Substitutions in a nanobody designed against a peptidase A2 domain-containing protein

Target, a peptidase A2 domain-containing protein from a Chloroflexota bacterium (possibly a single domain of it): MGRPRVRVAVRLPSLGEETIVDFVVDTGADRTLIHGRDRSRFASEAVRTGSGLAARARVSGISGTPAPYAVEDAEYIFEEDDGALWSLAGDVHVALDVAAPGVPSLLGRDVLDRVLFCISAEEITLEW

Starting nanobody (VHH): QVQLQESGGGLVQAGGSLRLSCAASGGTISNYAVGWFRQAPGKEREFVAASTSSGVLTYYADSVRGRFTISRDNAKNTVYLEMNSLKPEDTAVYYCAANPRIEGPYPRPENYEFWGQGTQVTVSS

Predicted complex (target, then binder):
């Protein structure tokens, strides 16, 4: 059975892009990753296909083979339980390998540690 | 830097409608989150509605939900607040505000750096 999921609007301000990403919450991941299915929701073809982005990182998955990722400035926009919008800035790793459409996008500790801090201050509630 | 100018306010009878405009210059409004706020005499400024930069998410204060709609027209570099079923309690100066990135809650006016001068809406009973 799957890990908890959360829908987050992700904005890539340098690219002028914004879409909803359906993340798997992954406390074992150091970085937040956007993979093929969610990448295909962006408006520009360059982002959807990865053709307009250059690799800036390589990330090893379960296979052990590093795959290329772009690193983009990102704004993560959460909806609270009452629908109120809350956001934080960070970067995001966007997969450049288009061959793996079934790989989920992962919300990693780079974002989760900041959201949990806000929850302990009673400003945001995560749903999973 | 972006500059914002509201227009479209005025006097309207209860139950009526108005459409406010927030025209941007010196910047491209689609790069900004936008909020609408209002302030009645003797009261603190209150949140009305907000939109992410693309408009993919919007949020409304409970007092206006279902009656007001925020929208964007990027070709005109303008954000709108359509106000329907207006009530005397909606009487206030309405401000649009913008920021390229919001850190924290969208309803907080302190998260917006750029503000318009405001437009008066008066709803007669």

The site lay mainly on β-strands of the target, where hydrophobic A9, I20, I77, L85 and W86 were interspersed with charged R11, E18, E75 and E79. The nanobody reached target R11 with all three CDR loops, placed CDR2 against target E18, I20 and L85, and ran CDR3 along target L85 to A89. Numbering is sequential along each chain, rather than by an antibody scheme.

All structures and effects on binding were computed, not measured. Each mutant was made from and compared with the reference, the best design up to that point, which was initially the starting nanobody.

1. L57F decreased predicted affinity. In the reference, L57 of CDR2 packed against target A9, I20, E79 and L85, a largely hydrophobic patch. The mutant could not be placed on the target with confidence. Phenylalanine is also hydrophobic, so the likely difficulty was fitting a larger, rigid ring into the space occupied by leucine.

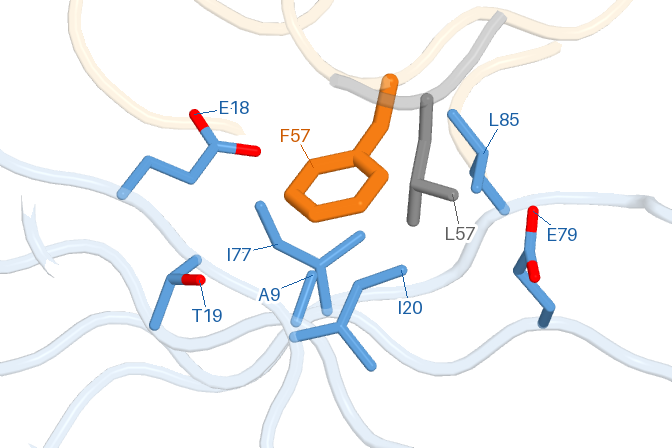
L57F near target A9, I20, E79 and L85, with the old side chain in gray, the new one in orange and target residues in blue. The close-ups each come from a single predicted structure, whose polar contacts are dashed; the description keeps to bonds found in a majority of the models.

2. L57R and Y106I together caused a large decrease in predicted affinity. Y106 of CDR3 had packed against target I77 and L85 and paired its backbone with that of L85, so both substitutions altered residues resting on the same target leucine. No reliable binding mode emerged, and this mutant alone could not separate the effect of the new charge from that of the lost ring.

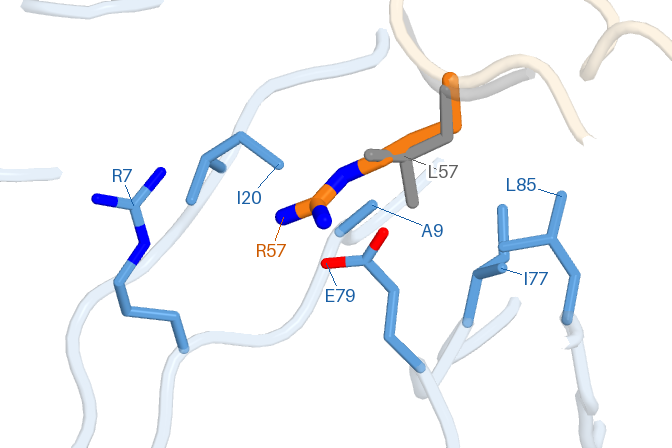
L57R, overlaid on the reference pose, near target R7, A9, I20, E79 and L85.

3. With Y106G, predicted affinity decreased sharply. The model gave no dependable complex. Glycine can still form backbone hydrogen bonds, but it has no side chain to cover target I77 and L85. Its flexibility may also have loosened the stretch of CDR3 that paired with the target strand.

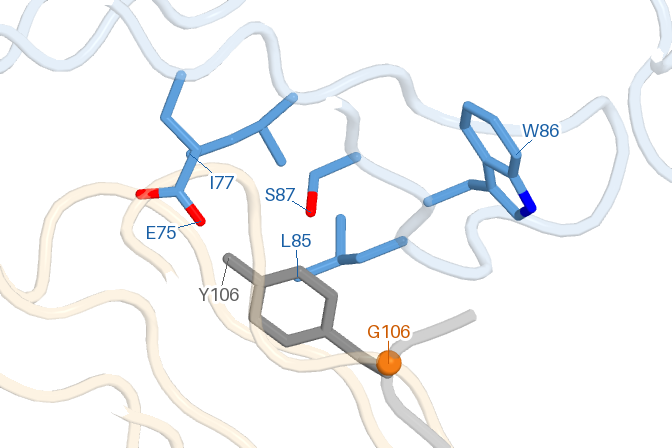
Y106G, overlaid on the reference pose, near target E75, I77, L85 and S87.

4. S53E produced a large decrease in predicted affinity. S53 of CDR2 had hydrogen-bonded to target R11 and E18 and packed against R11. Although a glutamate might pair with the arginine, it would also bring extra length and a negative charge next to target E18. Crowding and repulsion were plausible causes, but the mutant's pose was too uncertain to confirm either.

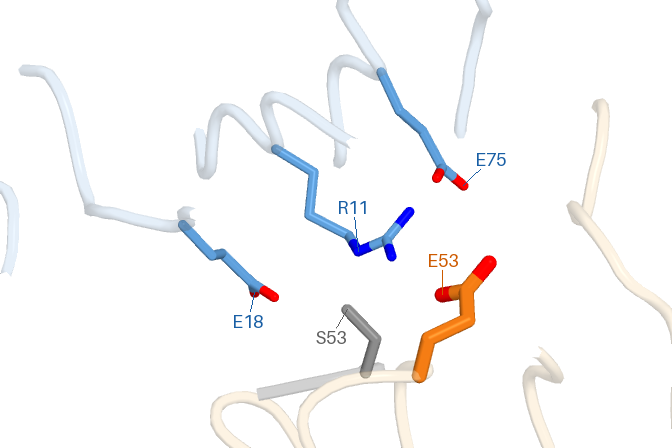
S53E near target R11, E18 and E75.

5. Y106T greatly decreased predicted affinity. As with glycine at this position, the placement of the nanobody became uncertain. Threonine is well suited to strands, so backbone flexibility was unlikely to be the whole explanation. Both results suggested a need for a large side chain lying across target I77 and L85.

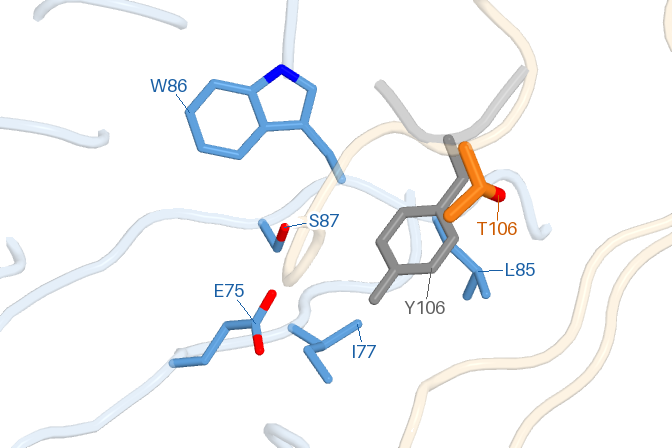
Y106T, overlaid on the reference pose, near target E75, I77, L85 and S87.

6. For L57R alone, the decrease in predicted affinity was large. No trustworthy pose was obtained. Arginine presumably placed a long, charged side chain against target A9, I20 and L85, a cost that nearby target E79 did not offset. This substitution was enough to account for the outcome of mutant 2, which therefore said little about Y106I.

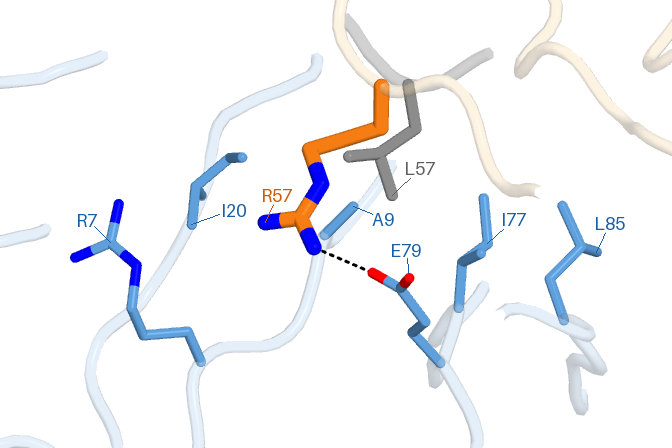
L57R near target R7, A9, I20, E79 and L85.

7. P105H left predicted affinity essentially unchanged. P105 of CDR3 had packed against target W86. Histidine kept that contact and also reached target W128, with both packing and a hydrogen bond, while nanobody E103 lost its packing against target L88. The gain and loss may have offset each other. The substitution was not carried forward.

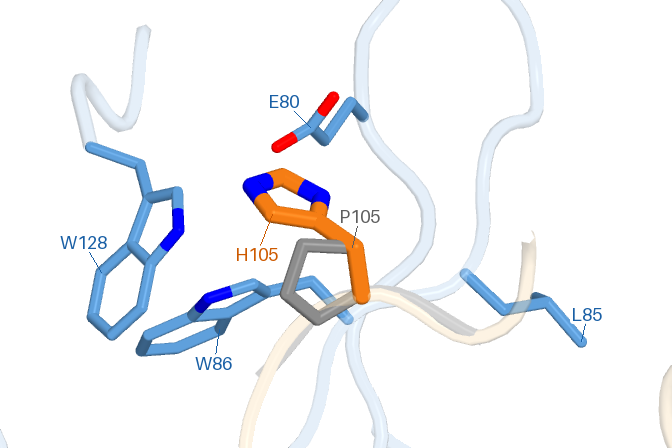
P105H near target E80, L85, W86 and W128.

8. S53A combined with I102K decreased predicted affinity substantially. Alanine removed the hydroxyl of S53, which had lain between target R11 and E18. Lysine introduced a charge at a CDR3 position whose backbone had hydrogen-bonded to target S87. The complex was not confidently modelled, and either substitution, or both, could have been responsible.

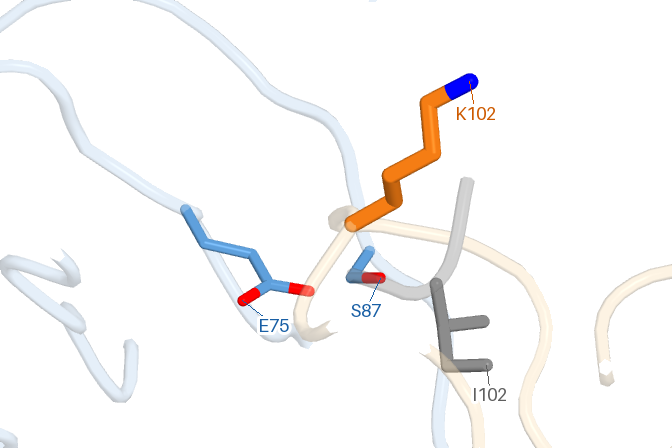
I102K, overlaid on the reference pose, near target E75 and S87.

9. I102V led to a decrease in predicted affinity. I102 had engaged target S87 through a backbone hydrogen bond, which valine could equally form, yet the mutant had no well-defined pose. The contacts did not explain this. The shorter side chain may have supported the CDR3 conformation less well.

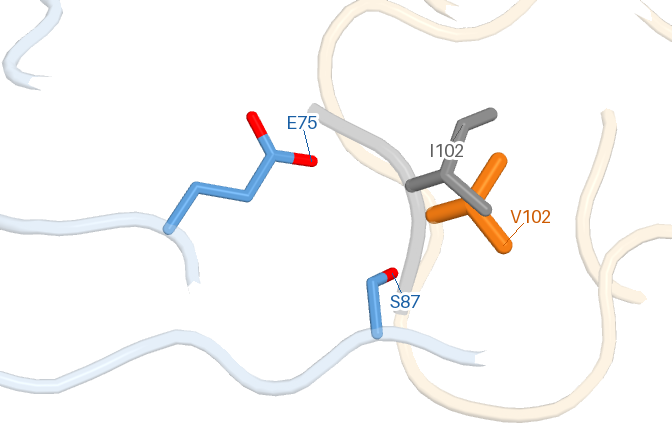
I102V near target E75 and S87.

10. When E103W and P105V were introduced together, predicted affinity decreased steeply. E103 of CDR3 had formed a salt bridge with target R114, hydrogen-bonded to the backbone of target A89 and packed against target L88. Tryptophan could not form that salt bridge, and valine removed the proline ring that had rested on target W86. No credible pose remained. Position 105 had tolerated histidine, which cast some suspicion on E103W, but neither substitution was tested alone.

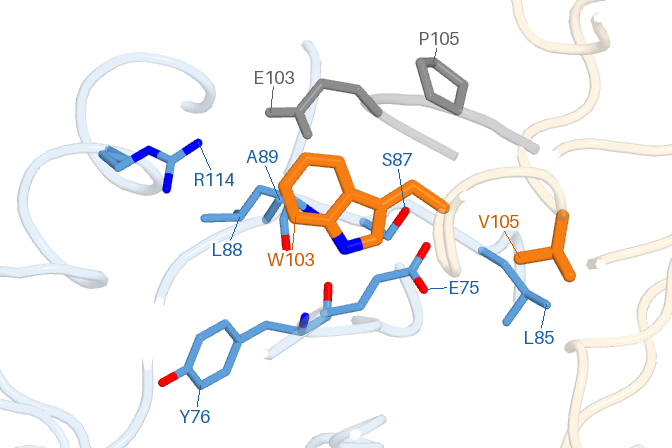
E103W and P105V, overlaid on the reference pose, near target S87, L88, A89 and R114.

11. I102L increased predicted affinity. Leucine retained the backbone hydrogen bond to target S87 and made no new contact of its own. Elsewhere, nanobody S54 gained a backbone hydrogen bond to target E18, and nanobody E103 ceased to pack against target L88. The benefit thus appeared indirect. Unlike isoleucine and valine, leucine is not branched at the β-carbon, and it may have let the loop settle more favorably. This mutant became the reference.

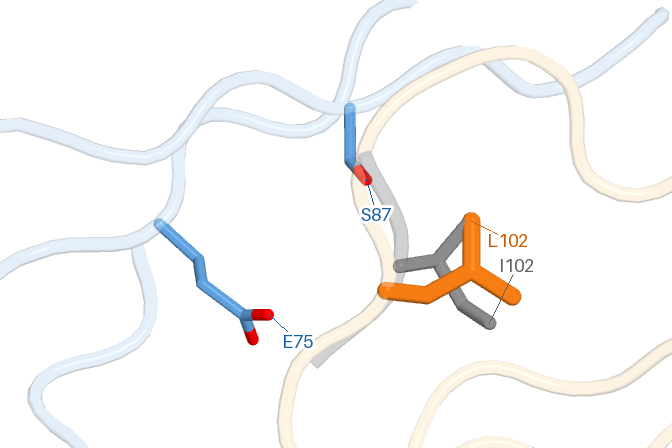
I102L near target E75 and S87.

12. The pair T58V and Y59F gave a large decrease in predicted affinity. In CDR2, T58 had only grazed target L85, whereas Y59 had packed against target G83, A84 and L85. Each substitution removed a hydroxyl while roughly preserving shape, and the resulting pose was unreliable. A more hydrophobic surface may have been unsuitable here, but the reference contacts offered no clear explanation and did not single out either substitution.

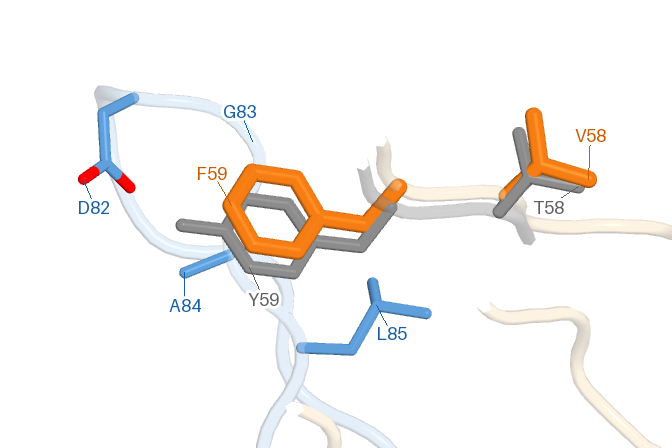
T58V and Y59F near target D82, G83, A84 and L85.

13. With Y59T, predicted affinity increased. Threonine gave up the tyrosine's packing against target G83 and A84, kept the contact with target L85, and formed a hydrogen bond to the backbone of G83. A short side chain with a hydroxyl apparently suited this spot better than an aromatic ring, since it could meet the target backbone while still touching the leucine. The new reference carried I102L and Y59T.

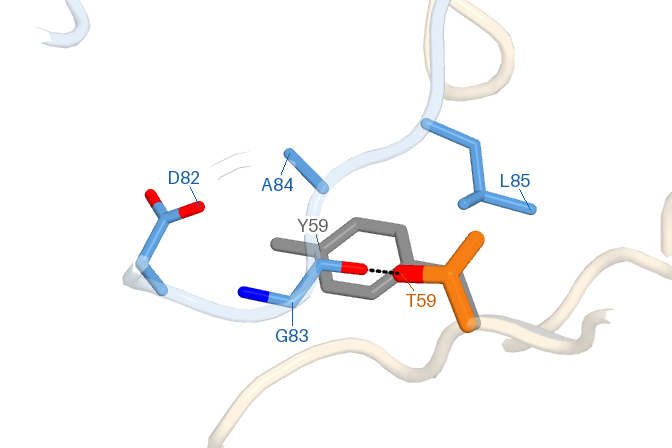
Y59T near target D82, G83, A84 and L85.

14. S54L together with P107R increased predicted affinity. In CDR2, L54 lost the serine's side-chain hydrogen bond to target E18 but kept the backbone bond and packed against both target E17 and E18, probably along their aliphatic portions. In CDR3, P107 had made only marginal contact with target L85, whereas R107 packed against target A84.

Other nanobody residues also gained contacts. V56 formed a backbone hydrogen bond to target E18 and packed against target T19, and framework R65 hydrogen-bonded to the backbone of target D82. These changes suggested closer seating of CDR2, although neither substitution could be credited individually. Both were carried into the reference.

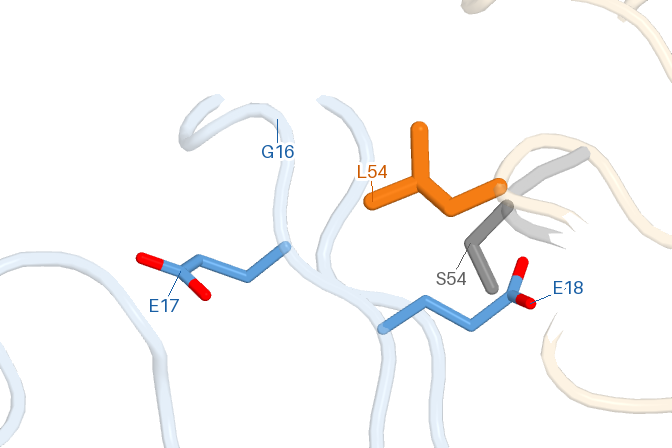
S54L near target G16, E17 and E18.

15. N31S had no appreciable effect on predicted affinity. This CDR1 position hydrogen-bonded to target R11 through its backbone both before and after the substitution, consistent with a minor role for the side chain. The reference kept N31.

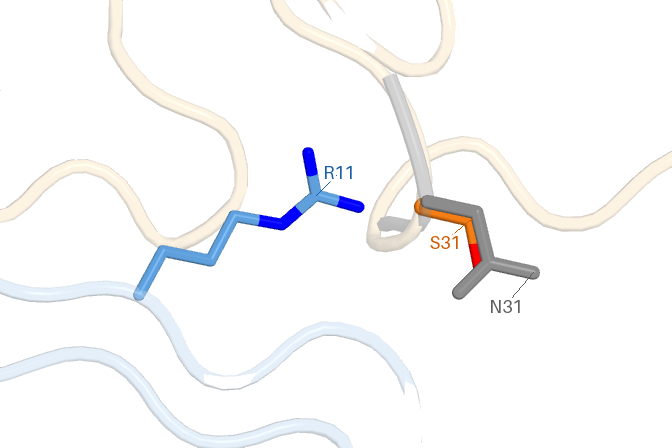
N31S near target R11.

16. After T58R, predicted affinity remained about the same. Arginine, like threonine, only brushed target L85 and probably pointed largely away from the interface. Tolerance of this polar residue did not establish whether the hydrophobic valine of mutant 12 had been harmless. The reference kept T58.

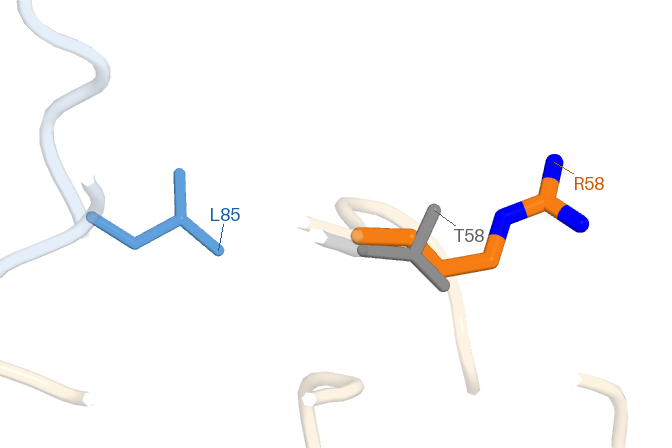
T58R near target L85.

The best design overall was mutant 14, which carried S54L, Y59T, I102L and P107R. Its predicted affinity was much greater than that of the starting nanobody, and its interface was modelled with confidence.

Final nanobody: QVQLQESGGGLVQAGGSLRLSCAASGGTISNYAVGWFRQAPGKEREFVAASTSLGVLTTYADSVRGRFTISRDNAKNTVYLEMNSLKPEDTAVYYCAANPRLEGPYRRPENYEFWGQGTQVTVSS

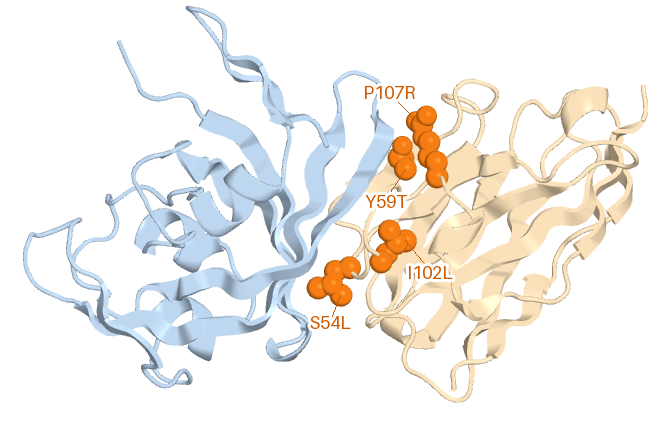
The final complex, with the target in pale blue, the nanobody in pale orange and the side chains that differ from the start as orange spheres.

The predictions favored a binder that covered the hydrophobic patch of target A9, I20, I77 and L85 with well-fitting side chains, here nanobody L57 and Y106. Around target R11 and E18, they favored small hydrogen-bonding residues, supplied by nanobody T52 and S53. Backbone hydrogen bonds also carried much of the interface, running from nanobody N31 and P100 to target R11, from CDR2 to target E18, and from CDR3 to target L85 and S87.

Within this arrangement, leucine was preferred to isoleucine or valine at nanobody position 102, and threonine, with its hydroxyl near the target G83 backbone, to tyrosine at 59. Leucine at 54 and arginine at 107 were supported only as a pair. Nanobody positions 31, 58 and 105 each accepted a polar alternative without predicted gain.

The nanobody substitutions disfavored by the predictions were an aromatic or positively charged residue at 57, a small residue at 106, glutamate at 53 and valine at 102. The combinations S53A with I102K, E103W with P105V, and T58V with Y59F were also strongly disfavored, although their individual contributions remained unresolved.